Editing an antibody Fv against a DUF5615 domain-containing protein

The target is a bacterial DUF5615 domain-containing protein.

Target sequence: MASFYANENFPLQVVEHLRALGHDVLTSHDAGQANQAIPDEEVLDYATNVGRIVVTLNRRDFILLHRRHPNHAGIVVCTVDADFSGQAQRVRDAVCAVEGMRSQLVRVNRPS

Starting Fv, numbered sequentially along each chain: VH: EVQLAESGGGLVQPGGSLRLSCAASGFTLSKSYMHWVRQVTGNGLEWVSTIGLSGSTDYSDSVKGRFTVSRENAKNALFLQINGLRAGDTAVYYCARHDILVDNDSTLWGRGTLVTVSS VL: DIQMTQSPSSLSASLGDRVTITCRASQTIDFWLNWYQQKPGKAPKLLIYGADQRPIGVPSRFSGSGSGTDFTLTISSLQPEDFATYYCQQDENYDILTFGQGTRLEIK

Here is the predicted structure of the unmutated complex.
């Protein structure tokens, strides 16, 4: 079981599938951060302070943040994928493949 | 020390078969994307096959139906069963690890094993 | 599938020269491009990842740039050990690997 923070615009359907897989997912809506134009740096800081892995579609910005602020609770960057169940399973598989997500950034791409 | 070591290459007649092996040390093979890549002498690199984290497999069109990639977690080893061999399959075969971690680059190649298909 | 086109296919240069090799992807791969160096009889060695990131142990004279579809590998001052073949490789679709055809660098 892993704890996630789903960034703004991350699909709710993928969140629901992650929860069905047994993961604790806090959304930006759940945290009261939706529709507030919160900078990505502050999103990462919040998730880090609550010990949650950020899961996001905003790959470039979060990779740059990882390089500048590597001491975080983990980041998963995803491509857009209409297969919501498959994307959730691939996020699970990626997180399980890493020996602890602290200070790690993994990517999860839609299959070719 | 993190290493990949290929074996199982050799001389084979057209239509024949070989089983290539890739032994991994220093990391858990099933936690990485693993690839087979081949190279005809004097030519470029050609992707052959991939096995992913879930065990899903992909093949280049040139080998589909003839080659089978697999892994054996208890041995921490990758395999490529290569059947119906043709002259065009003569190459050095590399195994390669591809990590899903960003900026923790760990792309790793073995030294290769030579497959020669006598025509 | 994503296709990778390298230019030039071969290049002759003198020691100390600045050398530039280009790679074009058939569709956007953002910055997911790797460069490899391969010497005769050896496995490819990762030189640049993520378009512009240099692994530990790779000399600083090697640099990469670009995003989207157009990418460049630069050697700022050519050394004798840089005589090799260079490959770009798209890393966006990591369930397959696609390589450029290679650039053979020869020293005059």
């Amino acid at each position: 079981m892993a704890s996630f923070y789903a960034n703004e615009n991350f699909p709710l359907q993928v969140v629901e599938h992650l929860r069905a897989l047994g993961h604790d997912v806090l959304t930006s809506h759940d945290a009261g951060q939706a529709n507030q134009a919160i900078p990505d740096e502050e999103v990462l800081d919040y998730a880090t302070n609550v010990g949650r892995i950020v899961v996001t579609l905003n790959r470039r910005d979060f990779i740059l943040l990882h390089r500048r602020h590597p001491n975080h609770a983990g980041i998963v960057v995803c491509t857009v994928d209409a297969d919501f169940s498959g994307q959730a399973q691939r996020v699970r598989d990626a997180v399980c493949a890493v020996e602890g997500m602290r200070s790690q950034l993994v990517r999860v791409n839609r299959p070719s | 020390e993190v290493q990949l070591a290929e074996s199982g290459g050799g001389l084979v007649q057209p239509g024949g078969s070989l089983r290539l092996s890739c032994a991994a040390s220093g990391f858990t093979l099933s936690k990485s994307y693993m690839h087979w890549v081949r190279q005809v002498t004097g030519n470029g690199l050609e992707w052959v096959s991939t096995i992913g984290l879930s065990g899903s497999t992909d093949y280049s069109d040139s080998v589909k139906g003839r080659f089978t990639v697999s892994r054996e977690n208890a041995k921490n080893a990758l395999f490529l069963q290569i059947n119906g061999l043709r002259a065009g399959d003569t190459a050095v075969y590399y195994c390669a690890r591809h990590d899903i971690l960003v900026d923790n680059d760990s792309t790793l190649w073995g030294r290769g094993t030579l497959v020669t298909v006598s025509s | 599938d994503i296709q990778m086109t390298q230019s030039p296919s071969s290049l002759s240069a003198s020691l100390g020269d600045r050398v530039t090799i280009t790679c074009r992807a058939s569709q956007t791969i953002d910055f997911w491009l790797n460069w490899y160096q391969q010497k005769p009889g050896k496995a490819p060695k990762l030189l640049i990842y993520g378009a512009d990131q240099r692994p530990i142990g790779v000399p600083s004279r090697f640099s990469g740039s670009g995003s989207g579809t157009d990418f460049t590998l630069t050697i700022s001052s050519l050394q004798p050990e840089d005589f090799a073949t260079y490959y770009c490789q798209q890393d966006e679709n990591y369930d397959i690997l696609t390589f450029g055809q290679g650039t053979r660098l020869e020293i005059k």

All structures and binding outcomes here are computed predictions, with no experiment behind them.

Step 1 changes VH lysine 31 to leucine, VL aspartate 52 to glutamine, VL glutamate 92 to alanine and VL aspartate 95 to lysine. VH Lys31 and VL Glu92 form salt bridges with target Glu99 and Arg59 respectively, VL Asp95 hydrogen-bonds to target Ser112, and VL Asp52 has no steady partner. Under these edits, predicted affinity falls far below the reference, the starting design. No reliable pose emerges. Removing three acids opposite an arginine-rich surface is a plausible cause.

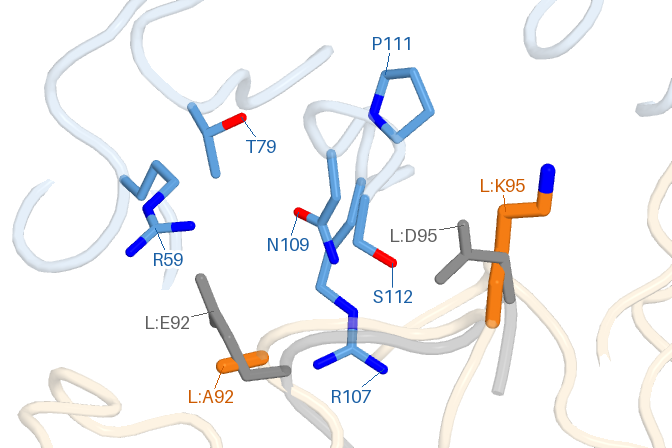
VL glutamate 92 to alanine and aspartate 95 to lysine near target Arg59, Asn109 and Ser112, with old side chains gray, new ones orange and target residues blue. In every panel, a dashed line is a polar contact in that particular model; the description keeps to bonds found in a majority of the models.

Step 2 changes VH leucine 53 to phenylalanine, VH serine 54 to asparagine, VL aspartate 52 to serine and VL isoleucine 96 to valine. VH Leu53 rests against target Asp93 and Ala97; the others touch little or nothing. Computationally, this binder compares very unfavorably with the reference. The ring also reaches target Ala94, VL Val96 meets target Ser112, and VH His98 loses its hydrogen bond to target Arg107. These shifts do not explain so large a drop.

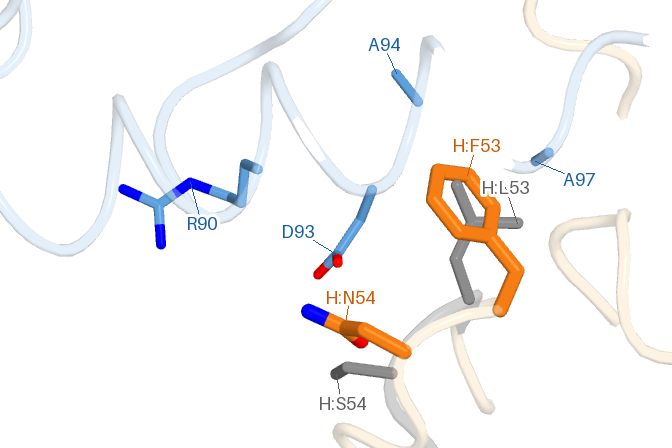
VH leucine 53 to phenylalanine and serine 54 to asparagine beside target Asp93, Ala94 and Ala97.

Step 3 changes VH isoleucine 100 to valine, VL aspartate 91 to serine and VL aspartate 95 to asparagine. The old residues respectively cover target Ala94 and Val106, pair with target Arg107 and bond to target Ser112. After these edits, the model shows a loss in affinity. Valine misses Ala94, serine offers Arg107 only hydrogen bonds, and asparagine turns to target Asn109. VH Asp103 also loses its salt bridge with target Arg67, so weaker charge pairing may be responsible.

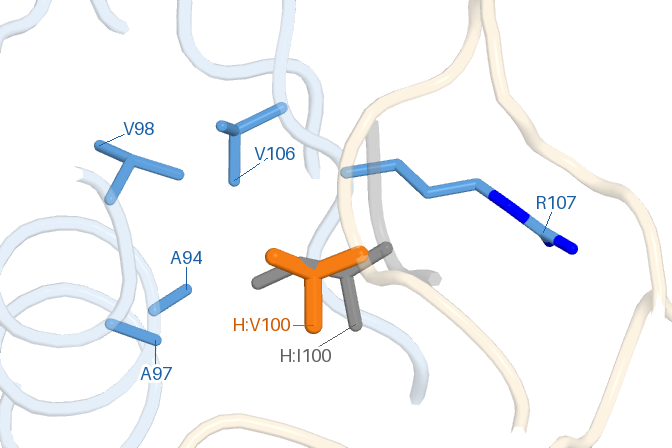
VH isoleucine 100 to valine near target Ala94, Val106 and Arg107.

In step 4, consider VH isoleucine 100 to threonine, VH leucine 101 to valine and VL isoleucine 96 to histidine. The VH pair, in CDR-H3, covers target Ala94, Val98, Gln104 and Val106, while VL Ile96 grazes target Ser112. Relative to the reference, predicted affinity is raised, and all three edits carry forward. Threonine keeps the backbone bond to target Arg107, but the pair now packs only on Val106. Contacts do not explain the gain, though both new VH residues are beta-branched, which may suit lying along a target strand.

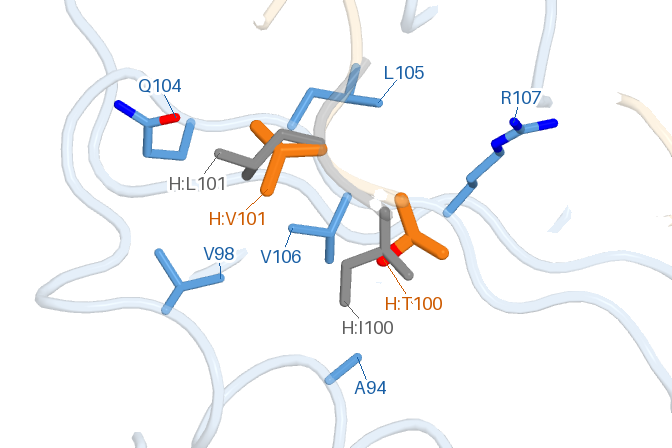
VH isoleucine 100 to threonine and leucine 101 to valine along target Gln104, Val106 and Arg107.

Step 5 changes VH threonine 100 to valine, VH aspartate 103 to glutamate, VL proline 55 to alanine and VL asparagine 93 to arginine. The old residues respectively contact the target's Arg107 backbone, Arg67, nothing steadily, and Ser112. Modelled against the target, this variant loses affinity. Valine adds target Val106 and glutamate keeps the salt bridge, but the new arginine only brushes target Asn109 and Ser112. Its charge may be unwelcome on this basic surface.

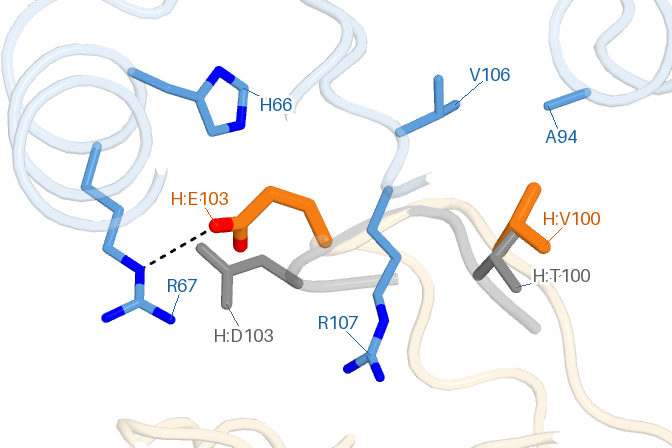
VH threonine 100 to valine and aspartate 103 to glutamate with target His66, Arg67, Val106 and Arg107.

Step 6 changes VH histidine 98 to threonine, VH valine 101 to isoleucine, VL isoleucine 29 to valine and VL histidine 96 to arginine. VH Val101 lies on target Val106, VL His96 skims target Ser112, and the other two have no steady contact. On a quick computed pass, the set seems to help binding, and it becomes the reference. Isoleucine reaches target Val98, arginine settles against Ser112, and VH Thr100 gains packing and another hydrogen bond at target Arg107. A better-seated CDR-H3 is plausible, but no edit can be credited alone.

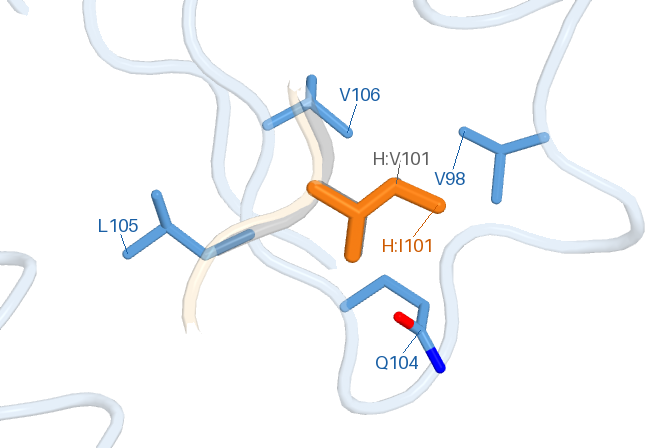
VH valine 101 to isoleucine near target Val98 and Val106.

Step 7 changes VH lysine 31 to arginine, VH isoleucine 101 to phenylalanine, VL tyrosine 94 to phenylalanine and VL arginine 96 to serine. The old residues touch, in order, the target's Ala97, Val98, Arg107 with Asn109, and Ser112. Under these edits, predicted affinity moves downward. VH Arg31 pairs with target Glu99 and VH Phe101 packs more widely, but VL Phe94 lacks the hydroxyl that bonded to the target backbone, and serine lets go. VH Thr100 also loosens on Arg107. These losses may outweigh the additions.

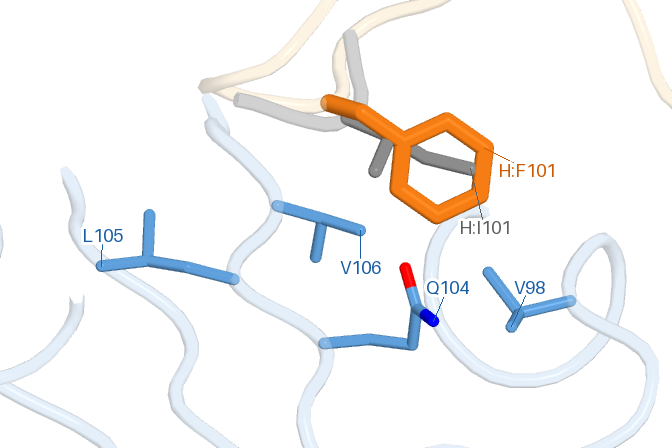
VH isoleucine 101 to phenylalanine near target Val98, Gln104 and Val106.

Step 8 changes VH aspartate 103 to tyrosine, VL tryptophan 32 to tyrosine, VL tyrosine 94 to aspartate and VL aspartate 95 to asparagine. The acids hold target Arg67 and Ser112, and the rings flank target Arg107. Computationally, this binder fares far worse than the reference. The model cannot place it with confidence, probably because several anchors change at once.

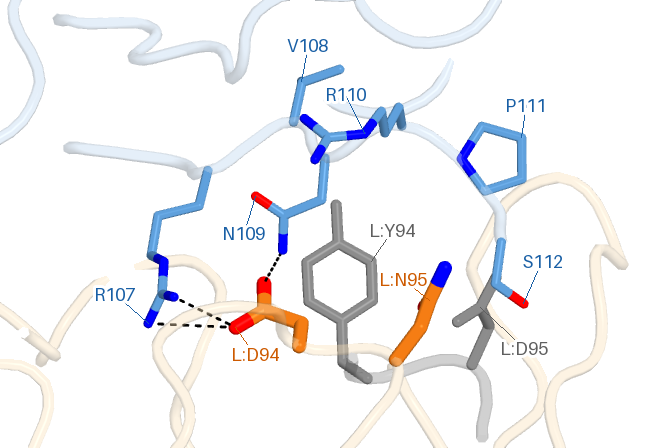
VL tyrosine 94 to aspartate and aspartate 95 to asparagine beside target Arg107, Asn109 and Ser112.

Step 9 changes VH threonine 100 to valine, VH aspartate 105 to glycine and VL tyrosine 94 to methionine. VH Thr100 and VL Tyr94 both bond to the target's Arg107 backbone; VH Asp105 has no steady contact. After these edits, predicted affinity is about level with the reference, which stays. Valine packs on target Val106, and methionine still covers target Arg107 and Asn109. VH Asp103 trades its salt bridge for a hydrogen bond to target His66. Gains and losses may cancel.

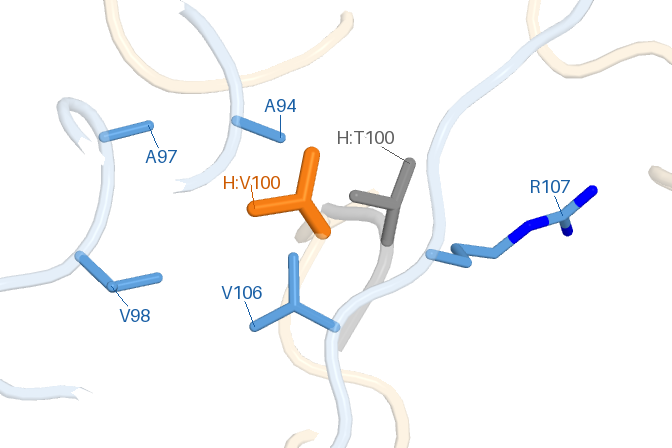
VH threonine 100 to valine beside target Val106 and Arg107.

In step 10, consider VH aspartate 58 to tyrosine, VH threonine 100 to valine and VL arginine 54 to leucine. Only the threonine steadily touches the target, at Arg107. Relative to the reference, computed affinity is lowered. Tyrosine grazes target Pro111, while valine keeps the backbone pairing and swaps the hydroxyl bond for packing on target Val106. Since step 9 tolerates that valine, the other edits may contribute.

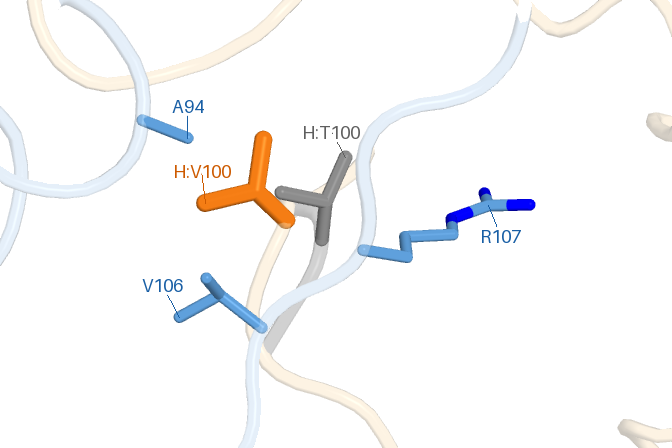
VH threonine 100 to valine with target Ala94, Val106 and Arg107.

Step 11 changes VH aspartate 58 to tyrosine, VL tryptophan 32 to phenylalanine and VL tyrosine 94 to methionine. The aspartate has no steady partner, the tryptophan covers target Ile63 and Arg107, and the tyrosine binds target Arg107 and Asn109. The modelled result for this variant is a loss in affinity. VH Tyr58 reaches target Ser112 and VL Phe32 adds target Arg59, but positions VL 94 and VH 100 lose hydrogen bonds to the target backbone. The added packing apparently does not compensate.

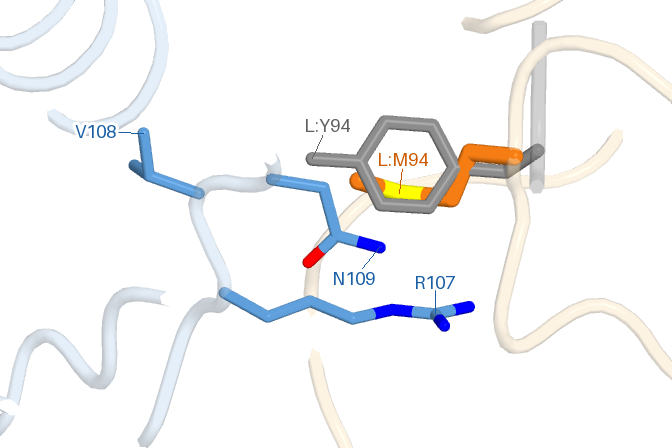
VL tyrosine 94 to methionine beside target Arg107 and Asn109.

Step 12 changes VH lysine 31 to phenylalanine, VH leucine 53 to tyrosine and VL aspartate 95 to lysine. Both VH residues rest on target Ala97, and the aspartate bonds to target Ser112. A quick computed pass suggests that binding suffers badly. Both rings keep Ala97, but the new lysine finds no partner, and VH Thr100 and VL Tyr94 lose hydrogen bonds to target Arg107. The charge reversal may unsettle CDR-L3, and a ring at VH 53 is again suspect.

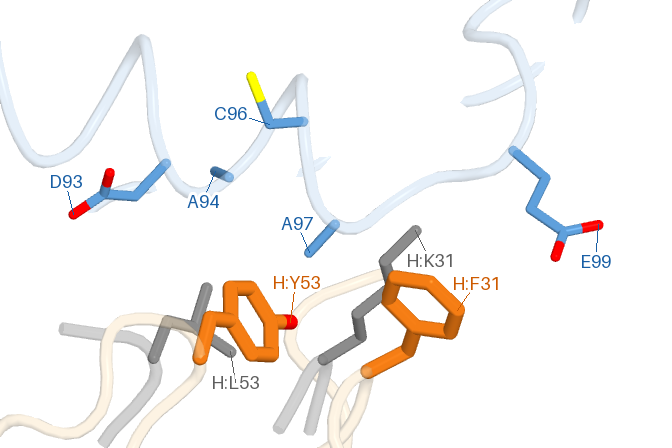
VH leucine 53 to tyrosine and lysine 31 to phenylalanine near target Asp93, Ala97 and Glu99.

Step 13 changes VH serine 54 to aspartate, VH aspartate 103 to lysine and VL aspartate 91 to threonine. The serine grazes target Asp93, and the acids pair with target Arg67 and Arg107 respectively. Under these edits, predicted affinity declines. Lysine only brushes target Gln104, and threonine keeps just a backbone bond to Arg107. VL Asp52 picks up Arg67, but this seems insufficient to replace both lost salt bridges.

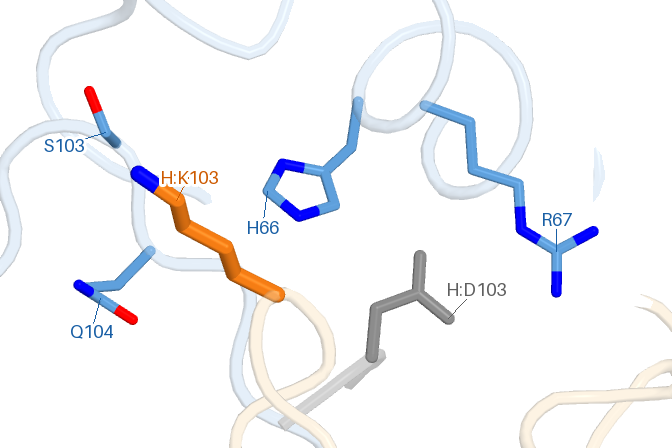
VH aspartate 103 to lysine near target Arg67 and Gln104.

Step 14 changes VH lysine 31 to valine, VH threonine 100 to tryptophan, VH aspartate 103 to glutamine and VL phenylalanine 31 to leucine. The VH residues contact target Ala97, Arg107 and Arg67 in turn, and the phenylalanine skims the helix around target Ile63. Computationally, this binder falls far short of the reference. Tryptophan spreads over target Ala94, Ala97, Val98 and Val106, glutamine moves to target His66, and VH Leu53 leaves the target. The large ring may push its neighbors out of place.

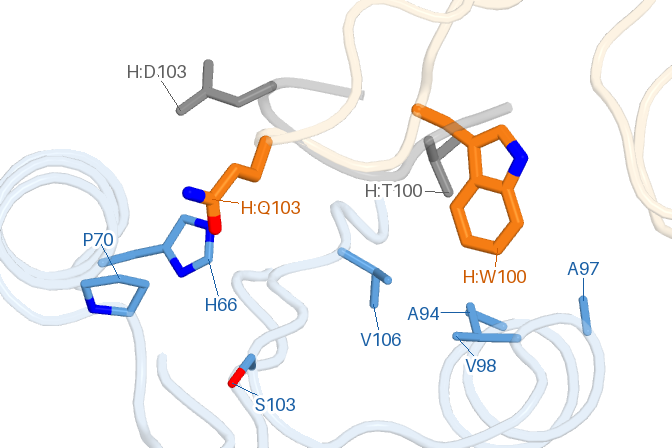
VH threonine 100 to tryptophan and aspartate 103 to glutamine near target His66, Ala97, Val98 and Val106.

Step 15 changes VH aspartate 103 to asparagine, VL aspartate 30 to lysine, VL phenylalanine 31 to methionine and VL asparagine 93 to glutamine. The acids pair with target Arg67 and Arg60, the ring skims target Ile63, and the asparagine meets target Ser112. After these edits, the prediction is a loss in affinity. Methionine packs on Ile63, but VH Asn103 offers Arg67 only a hydrogen bond, and VL Lys30 sits close to target Arg59. Lost attraction and new repulsion are the likely costs.

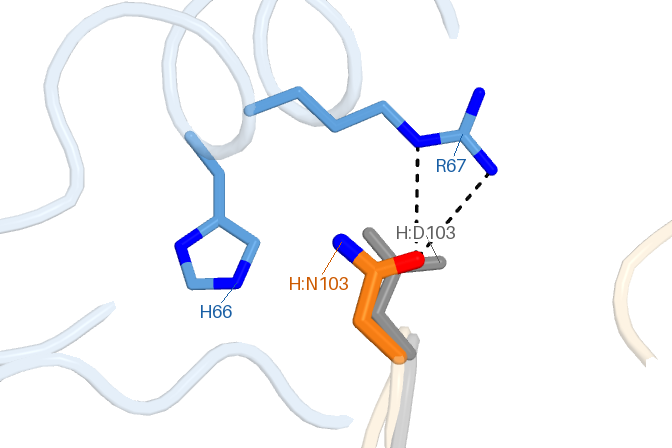
VH aspartate 103 to asparagine beside target His66 and Arg67.

In step 16, consider VH isoleucine 101 to glycine, VL tryptophan 32 to phenylalanine, VL tyrosine 94 to histidine and VL aspartate 95 to leucine. The isoleucine covers target Val98, the rings flank target Arg107, and the aspartate holds target Ser112. Relative to the reference, predicted affinity is sharply lowered. Phenylalanine keeps its packing and glycine makes a backbone bond to Arg107, but Val98 is released, histidine makes only slight contact and leucine none. Both CDR3 loops probably lose support.

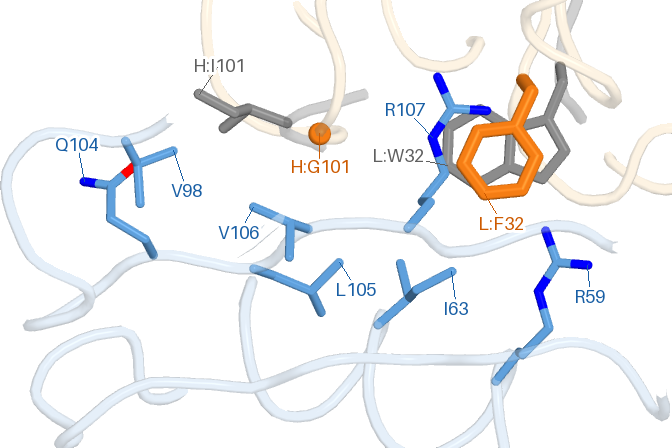
VL tryptophan 32 to phenylalanine and VH isoleucine 101 to glycine with target Arg59, Ile63, Val98 and Arg107.

The best design overall comes from step 6, with a confidently modelled interface and better predicted affinity than the start. It carries VH Thr98, Thr100 and Ile101, and VL Val29 and Arg96.

Final sequence: VH: EVQLAESGGGLVQPGGSLRLSCAASGFTLSKSYMHWVRQVTGNGLEWVSTIGLSGSTDYSDSVKGRFTVSRENAKNALFLQINGLRAGDTAVYYCARTDTIVDNDSTLWGRGTLVTVSS VL: DIQMTQSPSSLSASLGDRVTITCRASQTVDFWLNWYQQKPGKAPKLLIYGADQRPIGVPSRFSGSGSGTDFTLTISSLQPEDFATYYCQQDENYDRLTFGQGTRLEIK

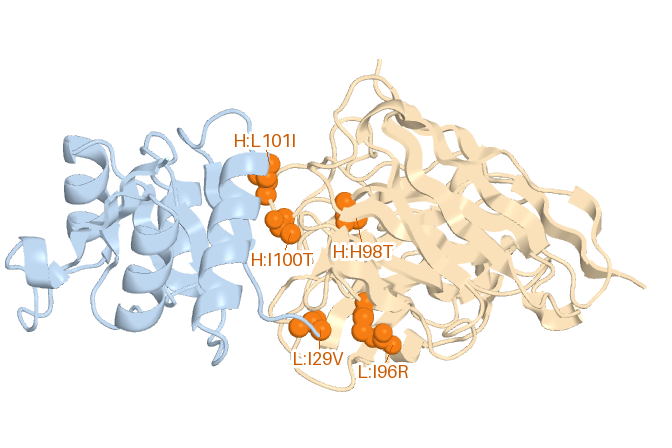
The whole final complex, with the target pale blue, the binder pale orange and side chains that differ from the start as orange spheres.

Because every step combines edits, the preferences at single positions are inferences. The predictions favor an interface centered on the target strand from Leu105 to Arg107, paired backbone to backbone with VH Thr100 and Val102. Compact beta-branched side chains suit VH 100 and 101. Target Arg107 is best surrounded by an acid at VL 91, tryptophan at VL 32 and tyrosine at VL 94, although methionine there holds level in one combination.

The predictions also favor acids at VL 92, VL 30 and VH 103, facing target Arg59, Arg60 and Arg67, with VL Asp95 bonding to target Ser112 and VH Leu53 resting by target Ala97. Positive charge is acceptable in places, as VL Arg96 shows. They disfavor neutralizing or reversing the interface acids, putting rings at VH 53, 100 or 101, and adding packing at the expense of the bonds around target Arg107.